User: Which surface of the HI1506-related protein from Enterobacteriaceae does this nanobody cover?

Target: MIYITAKRNGFYRCGIAHSDQTTAYPDDHFTPEQLAALEAEPMLIVTRDNPQTATQEAAEQQIAALKQALTQTQQHNAELREELDAAHARLAELTGDAKVTTPKAKAK

Starting nanobody: QVQLVESGGGLVQAGGSLRLSCAASGFTIRGGEAYWYRQAPGKEREWVAAIDPRGDDTEYADSVKGRFTISRDNAKNTVYLQMNSLKPEDTAVYYCYVFKDGSYWGQGTQVTVSA

Here is the predicted structure of the unmutated complex.
Amino acid sequence: MIYITAKRNGFYRCGIAHSDQTTAYPDDHFTPEQLAALEAEPMLIVTRDNPQTATQEAAEQQIAALKQALTQTQQHNAELREELDAAHARLAELTGDAKVTTPKAKAK
Amino acid sequence: QVQLVESGGGLVQAGGSLRLSCAASGFTIRGGEAYWYRQAPGKEREWVAAIDPRGDDTEYADSVKGRFTISRDNAKNTVYLQMNSLKPEDTAVYYCYVFKDGSYWGQGTQVTVSA
């Protein structure tokens, strides 16, 4: 079975206005040339897997990848902030512009 | 070299008309399916019109029915899109596409419809 889902309802290609609801076709419904054109189209999602299961798995993988990227970016931002704070402190020492107040550490 | 080249785009006021041309070189469009698509800034590409290989059947997106007409002249190796009663919502880059033994795309022509 070949499953086709258009990203926008009514995307016409190869004689068919493709639905944004997944439609199943027999494996021999399209010529090899037609199938290649359908698979190359960014607006059409063409798969041989059950698209309900495949779509859920793809979304879960993308969510996991985005969460990982977010965590890494947050960690890098924290590292850069620490480096900036250290640089500011070093500049203060070198210029003799030491502040009398000592930063108060939180009890927790 | 095999290519499709669109022309006829430009700036037009709402209610005006434009005729786009899509000329093929290096291959003949005879026997191929021809399509027009468009893409507005920040939006996904959408289908506009289609014409069968013989020119007997045409199909249109609902948003353009009654205003746009696709046609072909196989002797001139050219596909056309007549656009009448243009609206600002029609502003987009318009792409010609031909499917025969493979896929052929044009580079696109800008259509801008001012209010």

Reply: It covers the target's Phe11–Tyr12–Arg13 strand, nearby loops, and a helix bearing Glu33, Gln34 and Ala37. Binder Tyr35, Tyr37, Trp47 and Tyr97 line the strand, while Phe99 meets the helix. Numbering runs sequentially along each chain, without an antibody scheme. All structures and binding outcomes here are computed, never measured.

User: What does Ala50Asp in CDR2 do?

Reply: It gives a predicted gain and becomes the parent. Alanine packed against target Tyr12, whereas aspartate only grazes Phe11, and the binder shifts. Binder Glu33 now meets target Tyr12 and Arg13 and hydrogen-bonds to the Cys14 backbone. Binder Tyr35 gives up its Cys14 bond and Tyr12 packing, and Tyr37 leaves Phe11. The benefit probably comes from this rearrangement.

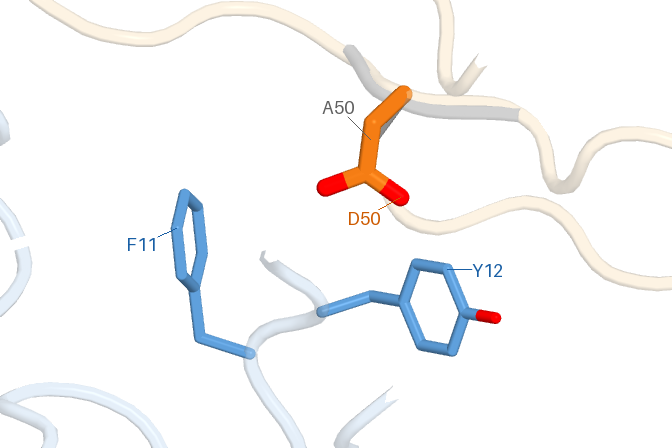
Ala50Asp near target Phe11 and Tyr12, with the old side chain gray, the new orange and target residues blue. The close-ups each come from a single predicted structure, whose polar contacts are dashed; some don't hold up in repeat predictions, and the text doesn't count them.

User: And Thr58Ile, also in CDR2?

Reply: That mutant scores far below the parent. Threonine has no lasting target contact, yet with isoleucine the binder cannot be placed reliably. The contacts don't explain this.

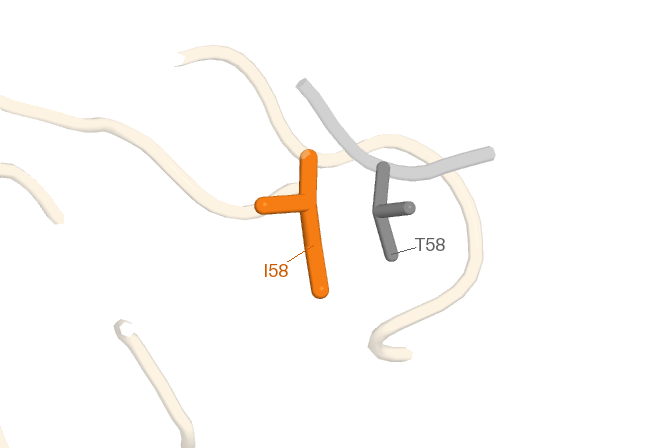
Thr58Ile, with no target residue near enough to draw.

User: What about Pro53Tyr, Glu59Gln and Phe99Tyr together?

Reply: A large predicted loss, with no dependable pose. In the parent, Pro53 and Glu59 only brush the target around Tyr12, while Phe99 in CDR3 packs against target Cys14, Glu33, Gln34 and Ala37. An added hydroxyl may fit poorly there, but the three substitutions cannot be separated.

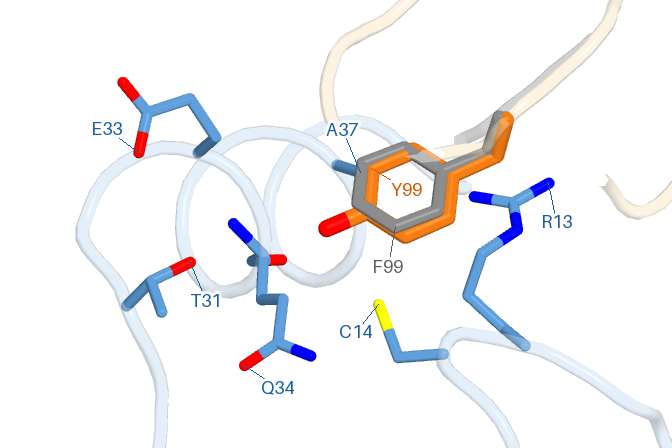
Phe99Tyr with target Cys14, Glu33, Gln34 and Ala37.

User: How do Tyr35His, Phe99Trp and Ser103Ala fare?

Reply: They score far below the parent, and the placement becomes uncertain. Tyr35 in CDR1 lies against target Phe11 and Arg13, hydrogen-bonding to Arg13 and the Tyr12 backbone. Histidine may not reach those partners, and tryptophan may crowd the helix. Ser103 only skims target Ala37.

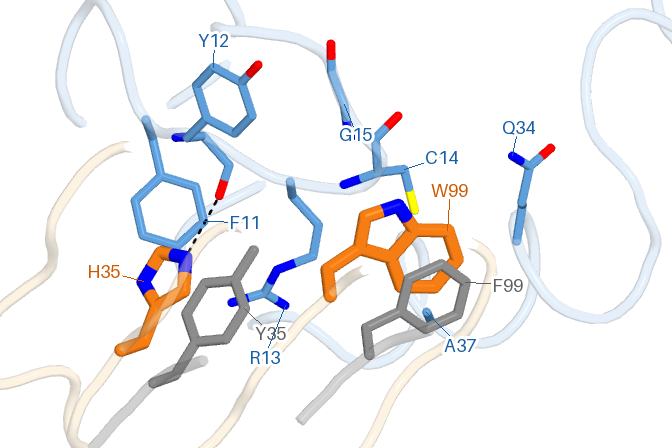
Phe99Trp and Tyr35His with target Phe11 through Gly15, Gln34 and Ala37.

User: What happens with Tyr97Glu in CDR3?

Reply: The predicted loss is large. Tyrosine rests against target Arg13, and an aromatic face suits arginine's flat, charged end. Glutamate offers an opposite charge but yields no convincing complex, suggesting that the ring matters more.

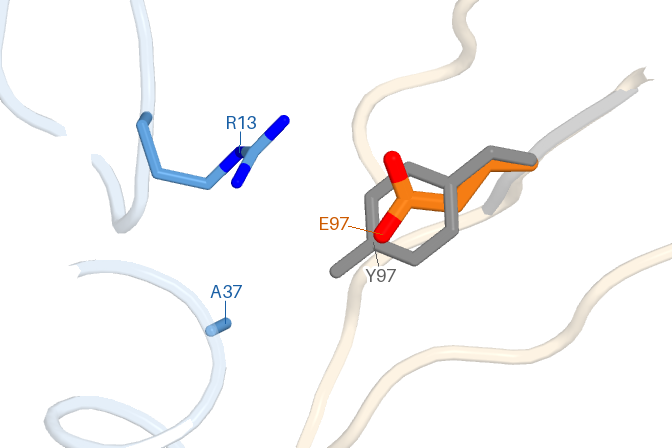
Tyr97Glu near target Arg13 and Ala37.

User: And Tyr35Ala with Asp101Leu and Ser103Asp?

Reply: This mutant falls far below the parent and has no settled pose. Asp101 and Ser103 only skirt the target helix, whereas alanine removes the ring and hydroxyl that Tyr35 presents to the strand. That is a plausible cause, though not isolated.

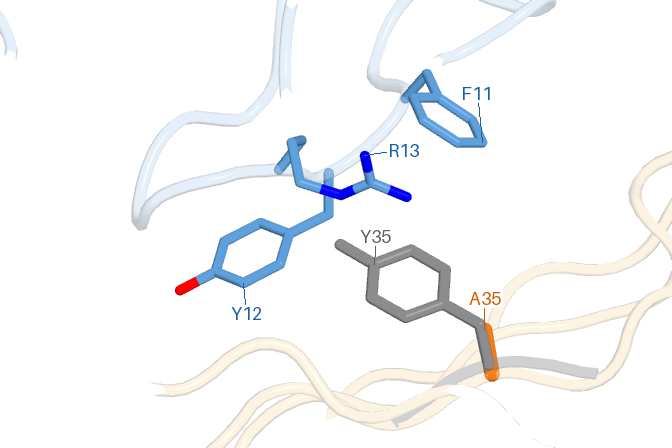
Tyr35Ala beside target Phe11, Tyr12 and Arg13.

User: What does Tyr97Arg do?

Reply: It brings a large predicted loss. The ring against target Arg13 gives way to a like charge, and no reliable pose remains. Since both charges fare badly here, losing the aromatic surface is the simplest shared explanation.

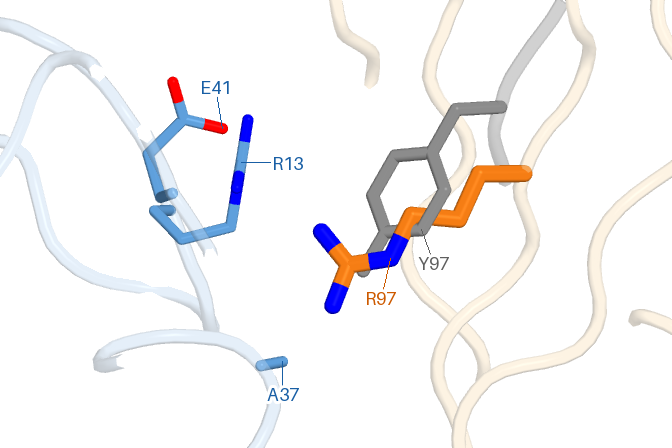
Tyr97Arg with target Arg13, Ala37 and Glu41.

User: How about Asp57Asn in CDR2?

Reply: It scores above the parent and takes its place. Neither side chain holds a steady target contact, but binder Asp52 and Pro53 now pack against target Tyr12. Removing a negative charge may let the loop settle closer to that ring.

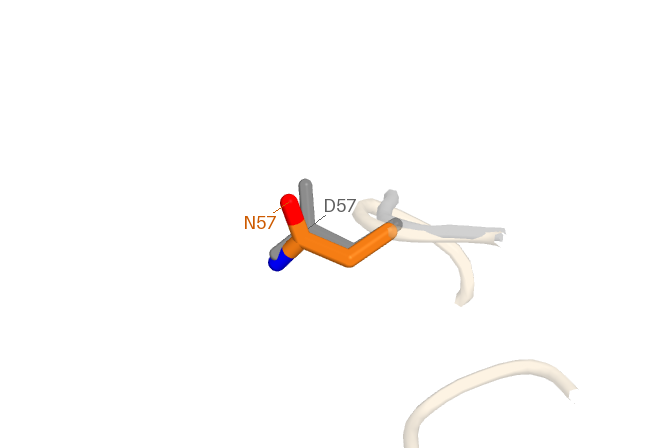
Asp57Asn, with no target residue close enough to show.

User: And Phe99Ile?

Reply: Alone, it causes a large predicted loss. Phenylalanine spans target Cys14 and the helix, while isoleucine leaves the pose in doubt. Being hydrophobic is apparently not enough, and the site may need a broad, flat ring.

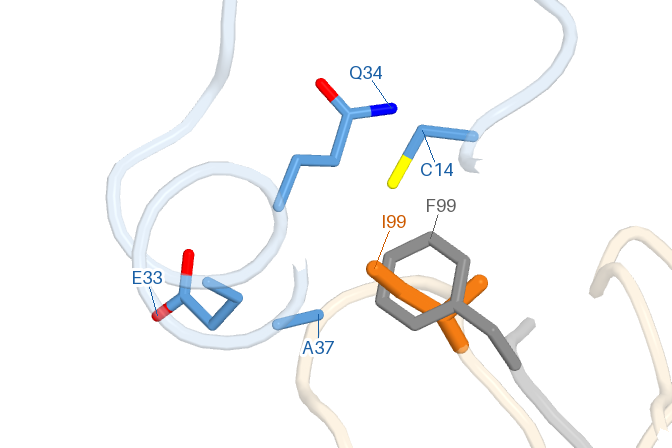
Phe99Ile among target Cys14, Glu33, Gln34 and Ala37.

User: What about Asp50Tyr, Asp52Trp and Phe99Gln?

Reply: The trio scores far below the parent, without a trustworthy placement. Two bulky rings replace aspartates beside target Tyr12, and a polar amide replaces the ring against the helix. Either crowding or lost packing could be responsible.

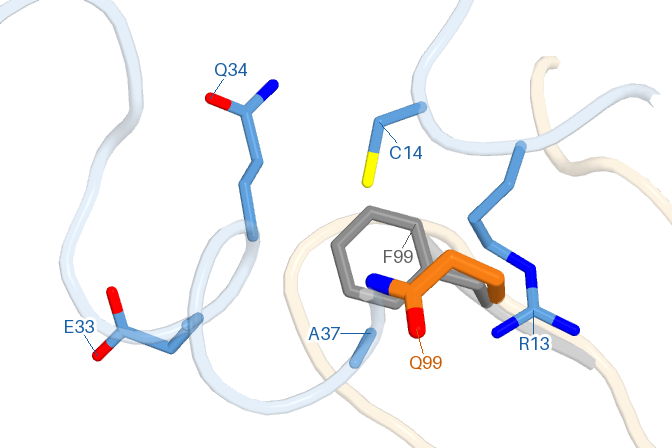
Phe99Gln with target Cys14, Glu33, Gln34 and Ala37.

User: What comes of Pro53Leu?

Reply: A large predicted loss. Proline packs against target Tyr12, and leucine keeps no stable contact. Proline's compact ring also restrains the backbone, so it may shape CDR2 for this site.

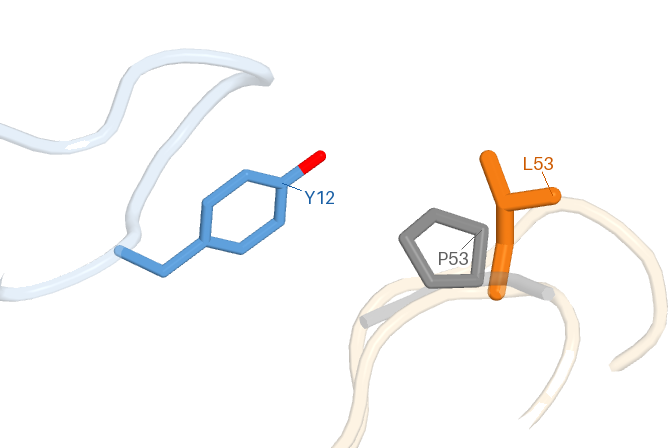
Pro53Leu beside target Tyr12.

User: And Asp50Ala, Asp52Val and Gly102Thr?

Reply: Together they give a predicted gain, making this the new parent. Position 50 reverts to alanine and loses its light touch on the strand. Valine keeps position 52 against target Tyr12, plausibly a better partner for that ring than a carboxylate. Threonine packs on target Glu33, which glycine hardly reached. Binder Glu59 loses a hydrogen bond to the Tyr12 backbone. No single substitution can be credited.

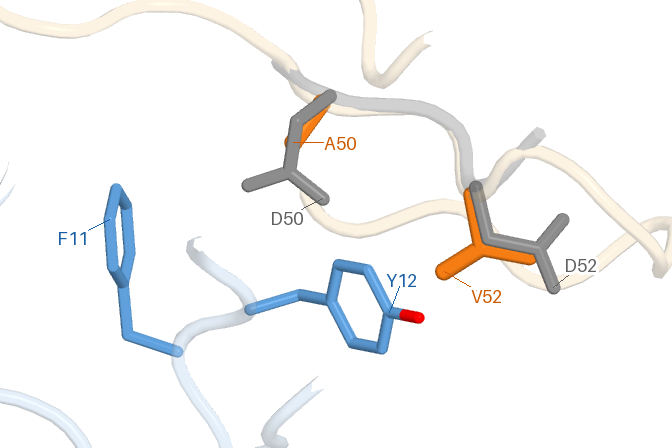
Asp52Val and Asp50Ala near target Phe11 and Tyr12.

User: How do Glu33Asp, Tyr35Trp and Pro53Val fare on the binder?

Reply: They land far below the parent, with the pose unresolved. Binder Glu33 in CDR1 lies along target Tyr12 through Cys14 and hydrogen-bonds to the Cys14 and Gly15 backbone. Aspartate may be too short for that, but the other substitutions also alter residues on the strand.

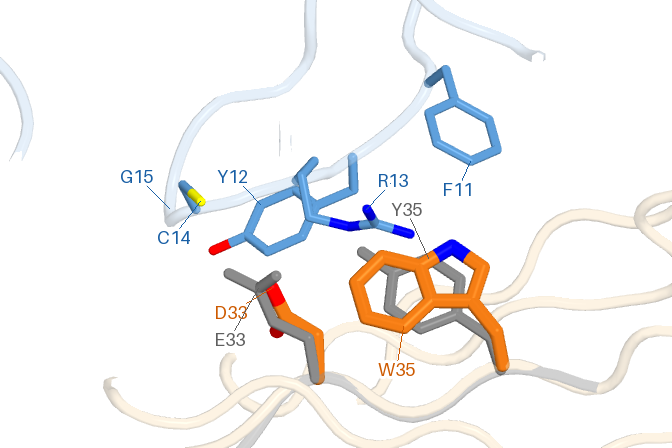
Binder Glu33Asp and Tyr35Trp along target Phe11 through Gly15.

User: What if binder Glu33Asp comes with Glu59Trp and Phe99Thr?

Reply: The predicted loss is again large, and no firm pose emerges. Glu59 only brushes target Arg8, but the other two substitutions shorten side chains that hold the loop and helix. Their separate effects are unknown.

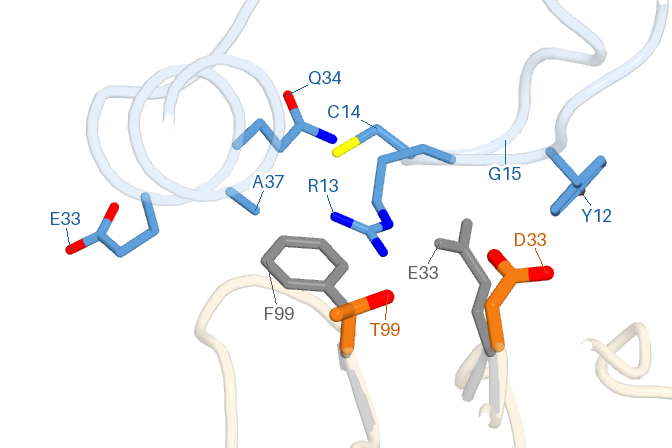
Binder Glu33Asp and Phe99Thr with target Cys14, Gly15, Glu33, Gln34 and Ala37.

User: And binder Glu33Trp alone?

Reply: It scores far below the parent and cannot be positioned with confidence. Tryptophan is bulky and lacks the carboxylate that accepts hydrogen bonds from the target backbone. Glutamate's reach and chemistry both seem to suit this loop.

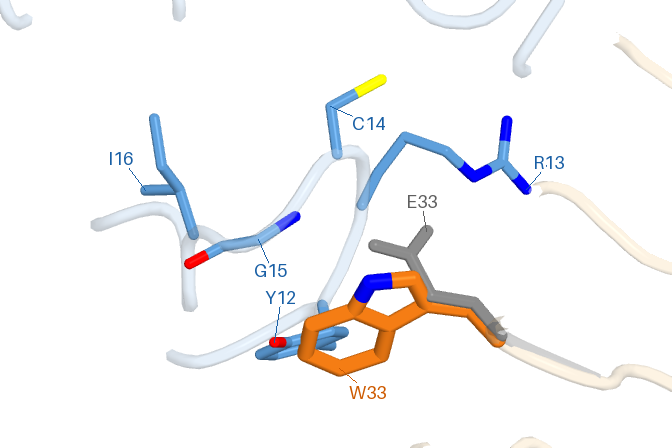
Binder Glu33Trp beside target Tyr12 through Ile16.

User: What does Ser103Ala do by itself?

Reply: It gives a predicted loss. Serine's faint contact with target Ala37 disappears with alanine. The hydroxyl may help support CDR3, though so light a contact explains little.

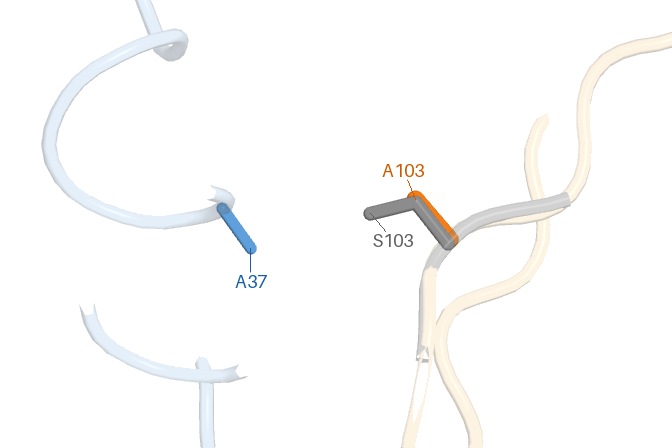
Ser103Ala near target Ala37.

User: And Asn57Glu, Phe99Tyr and Ser103Asp?

Reply: That mutant scores far below the parent, with no credible pose. It restores a negative charge at 57, which lacks steady target contact, adds another near the helix, and puts a hydroxyl on the ring against that helix. Any of these could contribute.

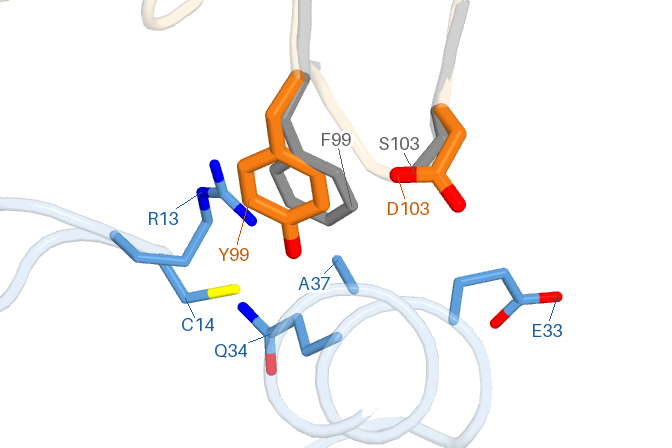
Phe99Tyr and Ser103Asp with target Cys14, Glu33, Gln34 and Ala37.

User: Which design is best overall, and what does this target want?

Reply: The best carries Asp52Val, Asp57Asn and Gly102Thr, with alanine restored at 50. It scores far above the start, and its predicted interface is confident.

Final nanobody: QVQLVESGGGLVQAGGSLRLSCAASGFTIRGGEAYWYRQAPGKEREWVAAIVPRGDNTEYADSVKGRFTISRDNAKNTVYLQMNSLKPEDTAVYYCYVFKDTSYWGQGTQVTVSA

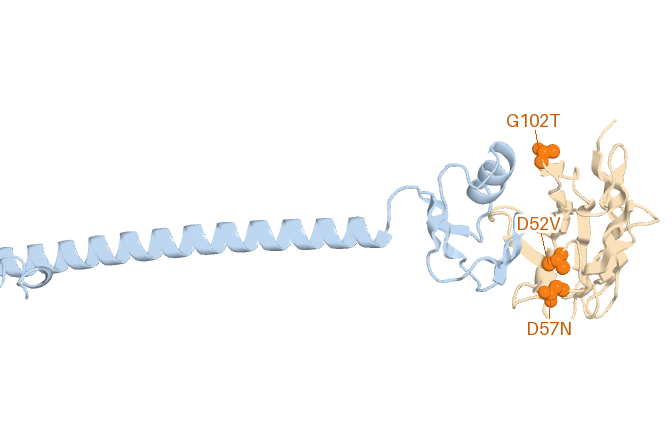
The final complex, target pale blue and binder pale orange, with side chains differing from the start as orange spheres.

The predictions favor aromatic side chains across the target's strand and helix: binder Tyr35 on Phe11 and Arg13, Tyr97 on Arg13, and Phe99 between Cys14 and the helix. Binder Glu33 supplies a long acidic side chain for the Cys14–Gly15 backbone. Positions 33, 97 and 99 have support from single substitutions, while Tyr35 changes only in combinations.

Around target Tyr12, they favor compact Pro53, with Val52 alongside and neutral Asn57 further back. Near the helix, the best design has small polar Thr102 and Ser103. Its framework contributes too: Tyr37 hydrogen-bonds to target Arg13 and Glu41, Trp47 covers Arg8, Phe11 and Met43, and Asp62 forms a salt bridge with Arg8.

The predictions argue against a charge at binder position 97, replacing Phe99 or Pro53, bulk at 33, alanine at 103, and isoleucine at 58, even though Thr58 makes no steady contact.